Interviewer: How does an antibody grip a surface where acidic and basic side chains crowd around exposed hydrophobic ones? That is the problem posed by this ASCH domain-containing protein from Bacillota.

The target is: MKAITIHQPWATLIALGEKQFETRSWETKYRGPLAIHAGKKVDKEICLEEPFRSVLAKHGITAEILPTGAVVAIANL

The starting Fv is: VH: EVQLQQSGAELVKPGASVKLSCTASGFDFSSFFIHWVKQRPEKGLEWIGRILPGYSIIKYDPKFQDKATITADTSSNTAYLQLSSLTSEDTAVYYCAGSYFLELEYWGQGTTLTVSS VL: DIQMTQSPASLSASVGETVTITCRASGNIDDDLAWYQQKQGKSPQLLVYNADDLADGVPSRFSGSGSGTQYSLKINSLQPEDFGSYYCQHNDDSPYTFGGGTKLEIK

Designer: We can compare substitutions against the incumbent, the best design so far. Every structure and every shift in binding is a computational prediction, unchecked by experiment. Numbering runs sequentially along each chain; antibody residues carry VH or VL, and all others are the target's.

Interviewer: What does VH Arg50Ser do in CDR-H2?

Designer: It is expected to reduce affinity. Arginine forms salt bridges with Asp43 and Glu45, which short, neutral serine presumably cannot replace, and no reliable pose emerges.

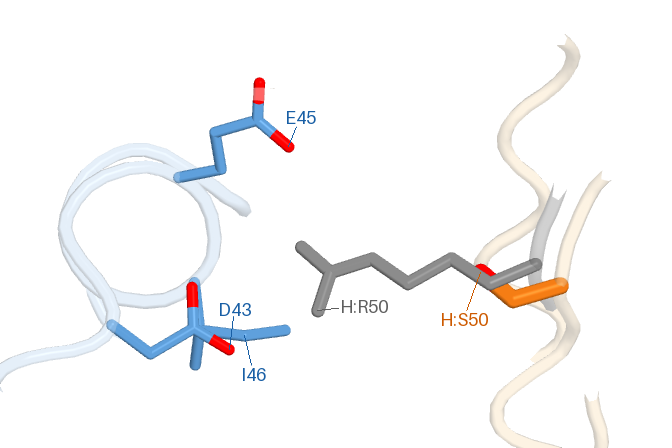
VH Arg50Ser near Asp43, Glu45 and Ile46, with the old side chain gray, the new orange and target residues blue. The close-ups each come from a single predicted structure, whose polar contacts are dashed; only those that persist from model to model count as bonds in the text.

Interviewer: And VH Glu103Pro, in CDR-H3?

Designer: It is predicted to be harmless. Glutamate only grazes His7 and Lys41, so proline's lack of contact apparently costs little. Ties leave the incumbent in place.

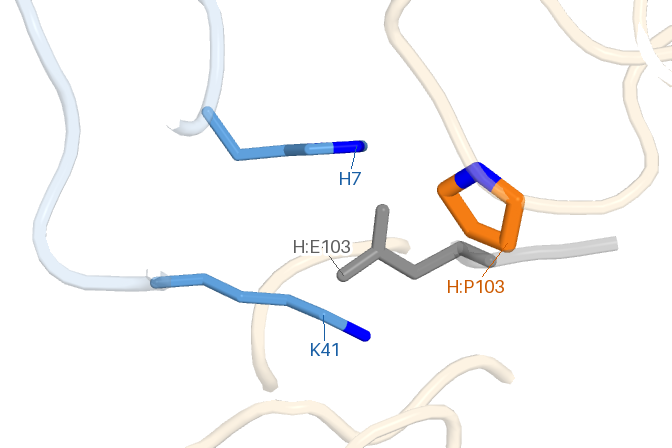
VH Glu103Pro near His7 and Lys41.

Interviewer: Next door, VH Leu102Lys?

Designer: That is expected to enhance affinity and is carried forward. Leucine rests against Lys41 and Asp43; lysine keeps only Asp43, whose negative charge may suit it. The pose shifts, bringing VH Ser30 to Lys19, VH Ser31 to Trp10 and VH Phe101 to Lys41.

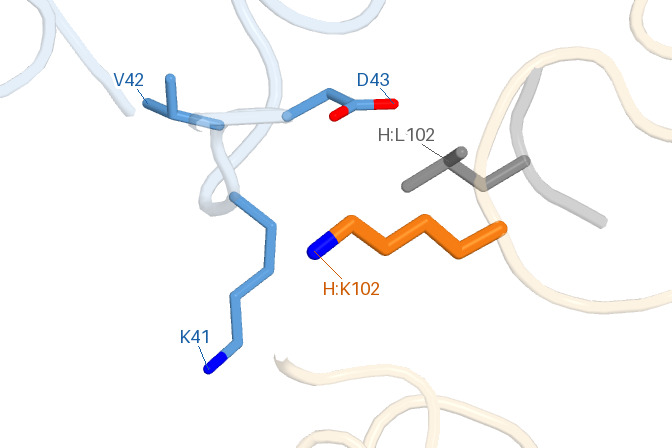
VH Leu102Lys beside Lys41, Val42 and Asp43.

Interviewer: What about VL Asp92Tyr, in CDR-L3?

Designer: Predicted affinity holds steady. Either side chain merely brushes Glu45.

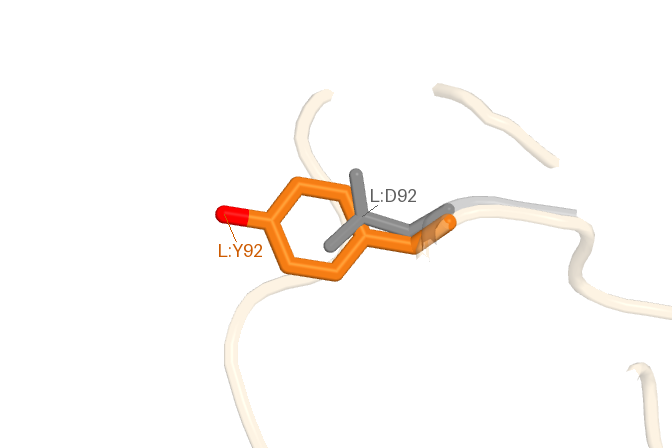
VL Asp92Tyr, with no target residue close enough to draw.

Interviewer: Suppose VH Ile57Arg/Tyr100Asp/Phe101Ser comes with VL Ser94Tyr?

Designer: That round is predicted to be very harmful, leaving no dependable pose. In the incumbent, VH Ile57 meets Glu49 and Phe52, VH Phe101 nestles against His7 and Lys41 through Asp43, and VL Ser94 hydrogen-bonds to Glu45, while VH Tyr100 hardly engages. The blame cannot be divided.

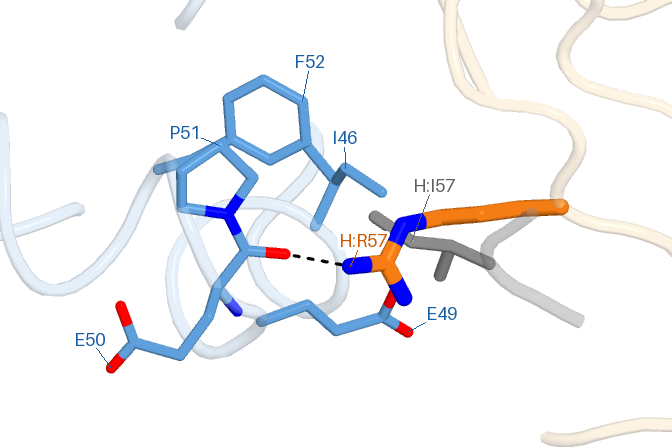
VH Ile57Arg near Ile46, Glu49, Glu50, Pro51 and Phe52.

Interviewer: How about VH Phe27Trp with VL Asp32Met, in each chain's first CDR?

Designer: Affinity is expected to stay similar. Tryptophan newly reaches Arg24, while methionine trades a salt bridge to Lys41 for simple packing. VH Lys102 gains a bridge to Glu45, so gains may offset losses.

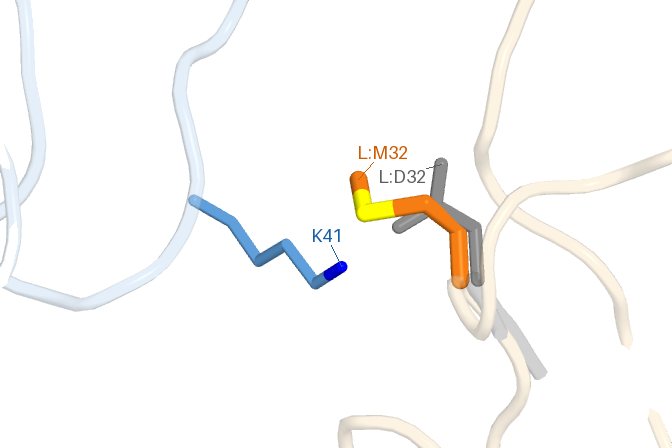
VL Asp32Met beside Lys41.

Interviewer: And VH Asp28Thr, in CDR-H1?

Designer: The prediction is neutral. Aspartate's salt bridge to Lys19 and contact with Glu22 give way to threonine lying against Ser25, and VH Phe29 picks up Ile6.

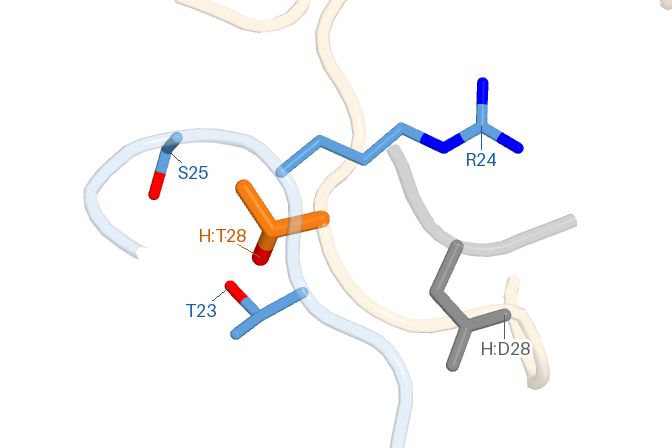
VH Asp28Thr near Thr23, Arg24 and Ser25, with the old binder overlaid on the new pose.

Interviewer: In that loop, VH Asp28Trp/Phe33Asn?

Designer: The pair is expected to reduce affinity. Tryptophan only skims Arg24 and Ser25, and asparagine abandons phenylalanine's hold on Trp10 and Ile46. Since losing the aspartate is tolerated with threonine, I suspect the missing ring, though tryptophan's bulk could contribute.

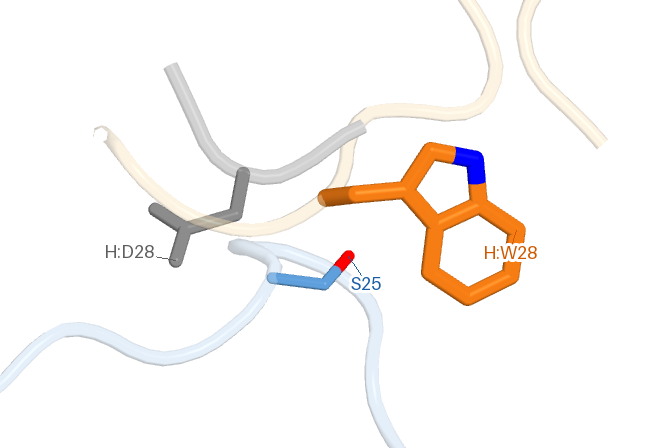
VH Asp28Trp near Ser25, with the old binder overlaid on the new pose.

Interviewer: What of VH Gly26Phe/Phe101Leu with VL Asp92Glu/Ser94Asp?

Designer: They are expected to reduce affinity sharply, and no convincing pose remains. VH Gly26 and VL Asp92 are peripheral. Likelier causes are removing the ring beside His7 and turning Glu45's hydrogen-bond partner into a repelling acid, but neither is isolated.

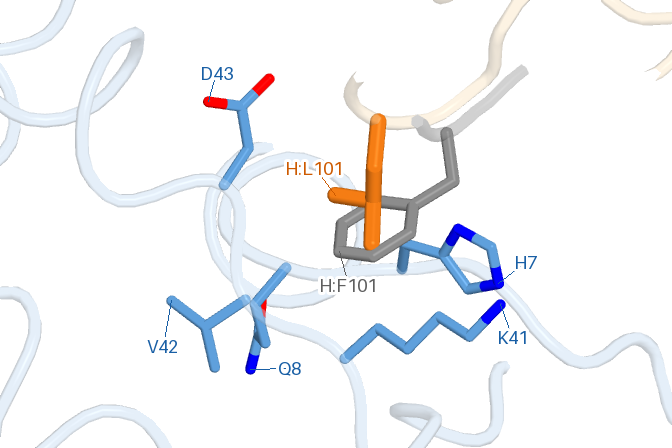
VH Phe101Leu among His7, Gln8, Lys41, Val42 and Asp43.

Interviewer: And VH Ser31Ile/Leu52Glu, spanning CDR-H1 and CDR-H2?

Designer: This is predicted to be harmful. The pose shifts, and isoleucine loses serine's contact with Trp10. Glutamate keeps leucine's Trp10 contact and bridges to Lys19, but lets go of Phe52. A charge may fit poorly beside those rings.

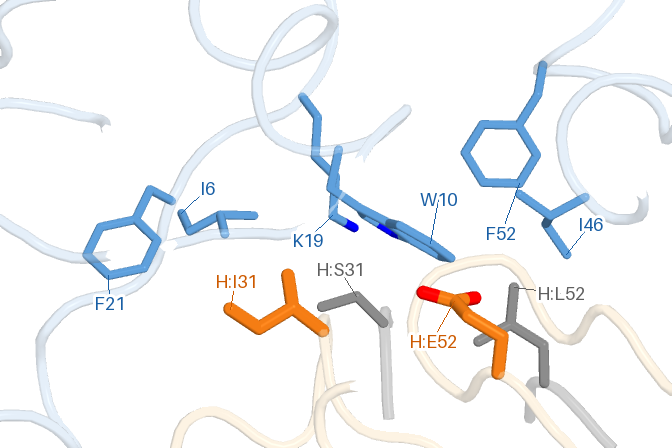
VH Ser31Ile/Leu52Glu with Ile6, Trp10, Lys19, Phe21, Ile46 and Phe52.

Interviewer: What happens with VH Phe33Trp/Tyr100Ser?

Designer: Little change in affinity is expected. Tryptophan retains Ile46 but not Trp10, which VH Tyr55 now covers. Serine replaces a tyrosine that only grazes His7 and Trp10.

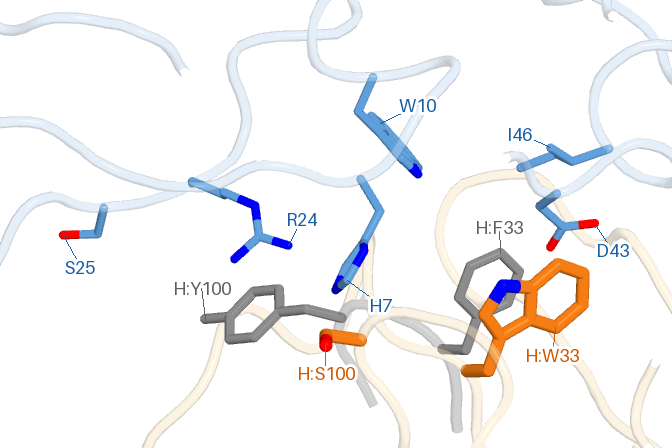
VH Phe33Trp/Tyr100Ser with His7, Trp10, Arg24, Ser25, Asp43 and Ile46.

Interviewer: And VH Phe101Lys alone?

Designer: It is predicted to be severely harmful. No trustworthy pose survives losing the ring against His7 and Lys41 through Asp43. Lysine lacks that flat surface and may also repel Lys41.

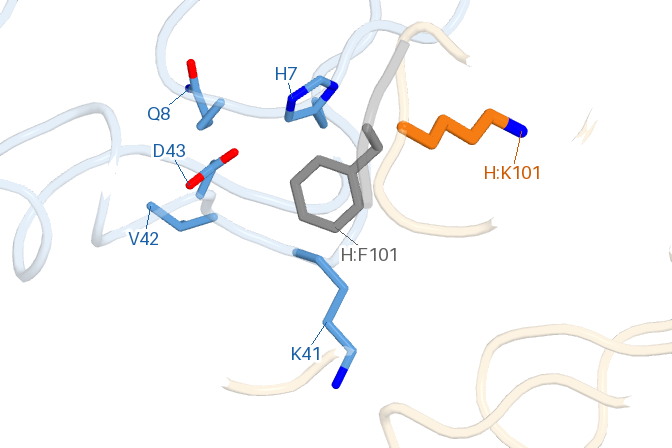
VH Phe101Lys among His7, Gln8, Lys41, Val42 and Asp43.

Interviewer: In the second CDRs, VH Tyr55Trp with VL Asn50Gly?

Designer: That round is predicted to be harmless. Tryptophan covers Pro51 and Phe52 as tyrosine does, while glycine drops asparagine's contact with Lys41.

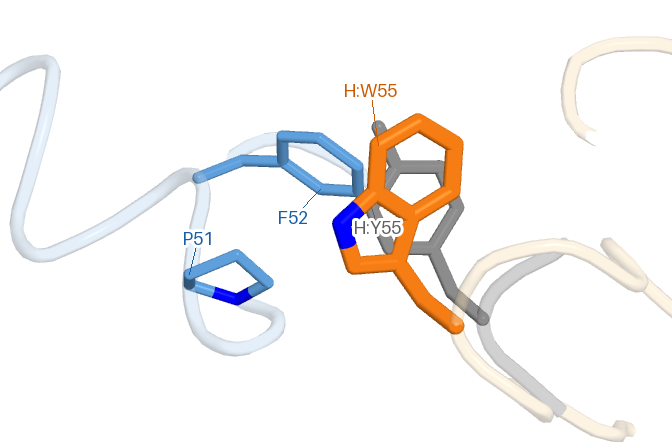
VH Tyr55Trp beside Pro51 and Phe52.

Interviewer: How does VH Ile57Tyr fare with VL Ser94Thr?

Designer: Together they are expected to enhance affinity, making a new incumbent. Tyrosine keeps Glu49 and Phe52, reaches Ile46 and adds a hydrogen bond to Glu49. Threonine preserves serine's hydrogen bonds to Glu45 and adds packing, plausibly through its methyl group. Either could be responsible.

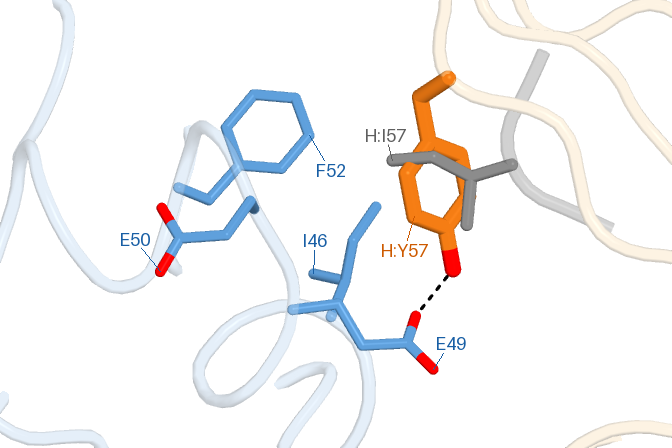
VH Ile57Tyr near Ile46, Glu49, Glu50 and Phe52.

Interviewer: From there, VH Gly26Pro/Phe27Asp/Tyr57Gln/Tyr100Asp?

Designer: Predicted affinity is about level. Glutamine keeps the Glu49 hydrogen bond but loses Phe52. Both aspartates newly engage Arg24, VH Asp100 through a salt bridge, perhaps compensating. Proline, like glycine, makes no lasting contact.

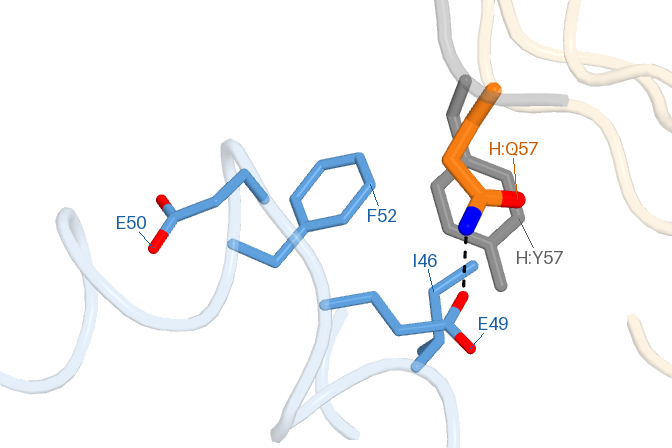
VH Tyr57Gln near Ile46, Glu49, Glu50 and Phe52.

Interviewer: What about VH Asp28Thr with VL Asp30Tyr, in CDR-L1?

Designer: The combination is predicted to be harmful. Threonine replaces a like-charge encounter with Glu22 by a backbone hydrogen bond, and VL Tyr30 gains one with Lys41. VH Ser31 loses Lys19 and Glu22, but the contacts do not clearly explain the decline.

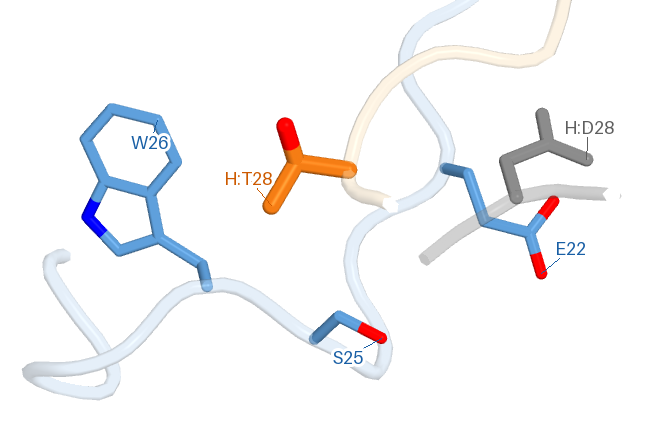
VH Asp28Thr near Glu22, Ser25 and Trp26, with the old binder overlaid on the new pose.

Interviewer: And VH Ser31Leu with VL Asp32Gly?

Designer: They are expected to reduce affinity. Leucine swaps serine's Lys19 hydrogen bond for Ile6, Trp10 and Ile14, while glycine forfeits the Lys41 salt bridge. The pose moves and VH Tyr57 loses its bond to Glu49, so the new hydrophobic contacts seem insufficient compensation.

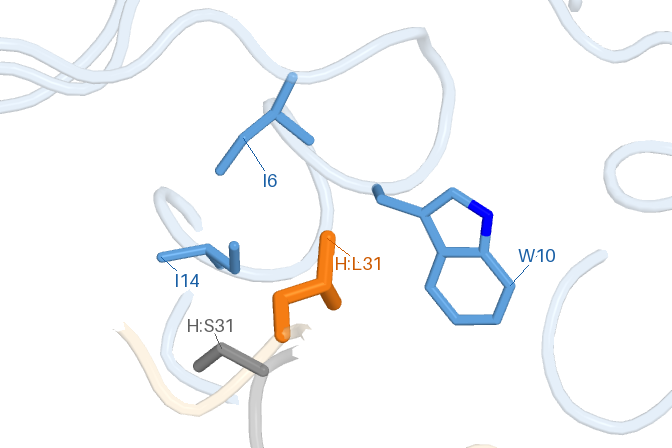
VH Ser31Leu near Ile6, Trp10 and Ile14, with the old binder overlaid on the new pose.

Interviewer: What of VH Asp28Thr/Phe32Tyr with VL Asp92Tyr/Tyr96Trp?

Designer: This set is predicted to be helpful and is kept. Threonine hydrogen-bonds to Glu22 instead of confronting it with a like charge. VH Tyr32, unlike phenylalanine, leans on Glu22 and hydrogen-bonds to Arg24. Both VL positions make little contact before or after. VH Asp28Thr and VL Asp92Tyr are each neutral alone in earlier rounds, so VH Tyr32 is a plausible but unproven contributor.

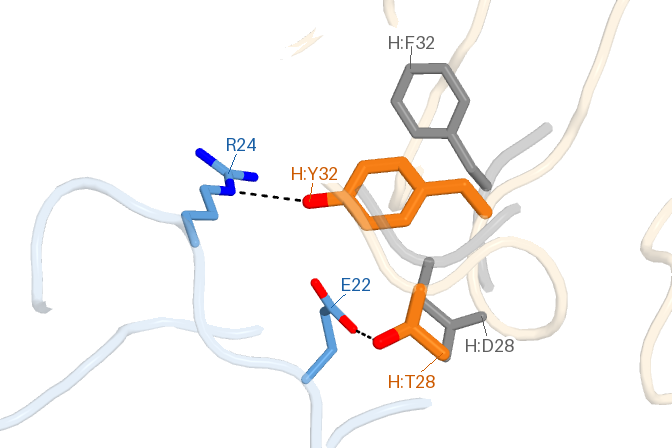
VH Asp28Thr/Phe32Tyr beside Glu22 and Arg24.

Interviewer: Which design is best overall?

Designer: The one combining VH Asp28Thr/Phe32Tyr/Ile57Tyr/Leu102Lys with VL Asp92Tyr/Ser94Thr/Tyr96Trp. These substitutions are expected to enhance affinity greatly over the start, and the interface is modelled with confidence.

Its sequence is: VH: EVQLQQSGAELVKPGASVKLSCTASGFTFSSYFIHWVKQRPEKGLEWIGRILPGYSYIKYDPKFQDKATITADTSSNTAYLQLSSLTSEDTAVYYCAGSYFKELEYWGQGTTLTVSS VL: DIQMTQSPASLSASVGETVTITCRASGNIDDDLAWYQQKQGKSPQLLVYNADDLADGVPSRFSGSGSGTQYSLKINSLQPEDFGSYYCQHNYDTPWTFGGGTKLEIK

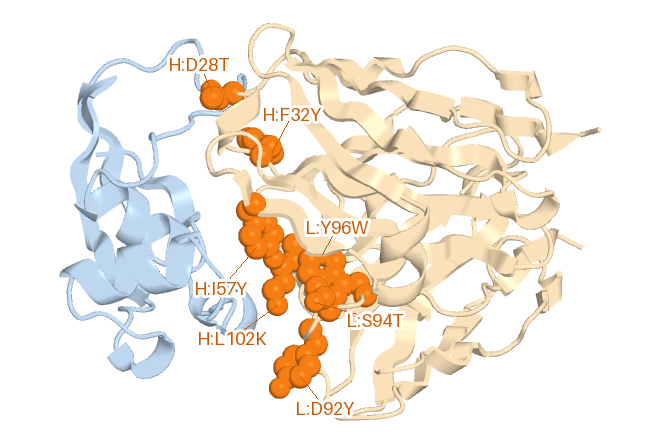
The final complex, with the target pale blue, the binder pale orange and substituted side chains as orange spheres.

Interviewer: So what does this target want?

Designer: The predictions most clearly favor VH Phe101 against His7, Lys41 and Asp43, with VH Lys102 beside that acid. They favor aromatics at VH 33 and 55 and hydrophobic VH Leu52 over Trp10, Ile46 and Phe52. Around these, they favor neutral hydrogen bonders, though only as parts of combinations: VH Tyr57 for Glu49, VL Thr94 for Glu45, and VH Thr28 and VH Tyr32 for Glu22 and Arg24.

They argue against removing the ring at VH 101, or shrinking VH Arg50 to serine, although its salt bridges do not persist in the final model. More tentatively, they disfavor bulky hydrophobics at VH 31, an acid at VH 52, and stripping VL 32 of a side chain that reaches Lys41.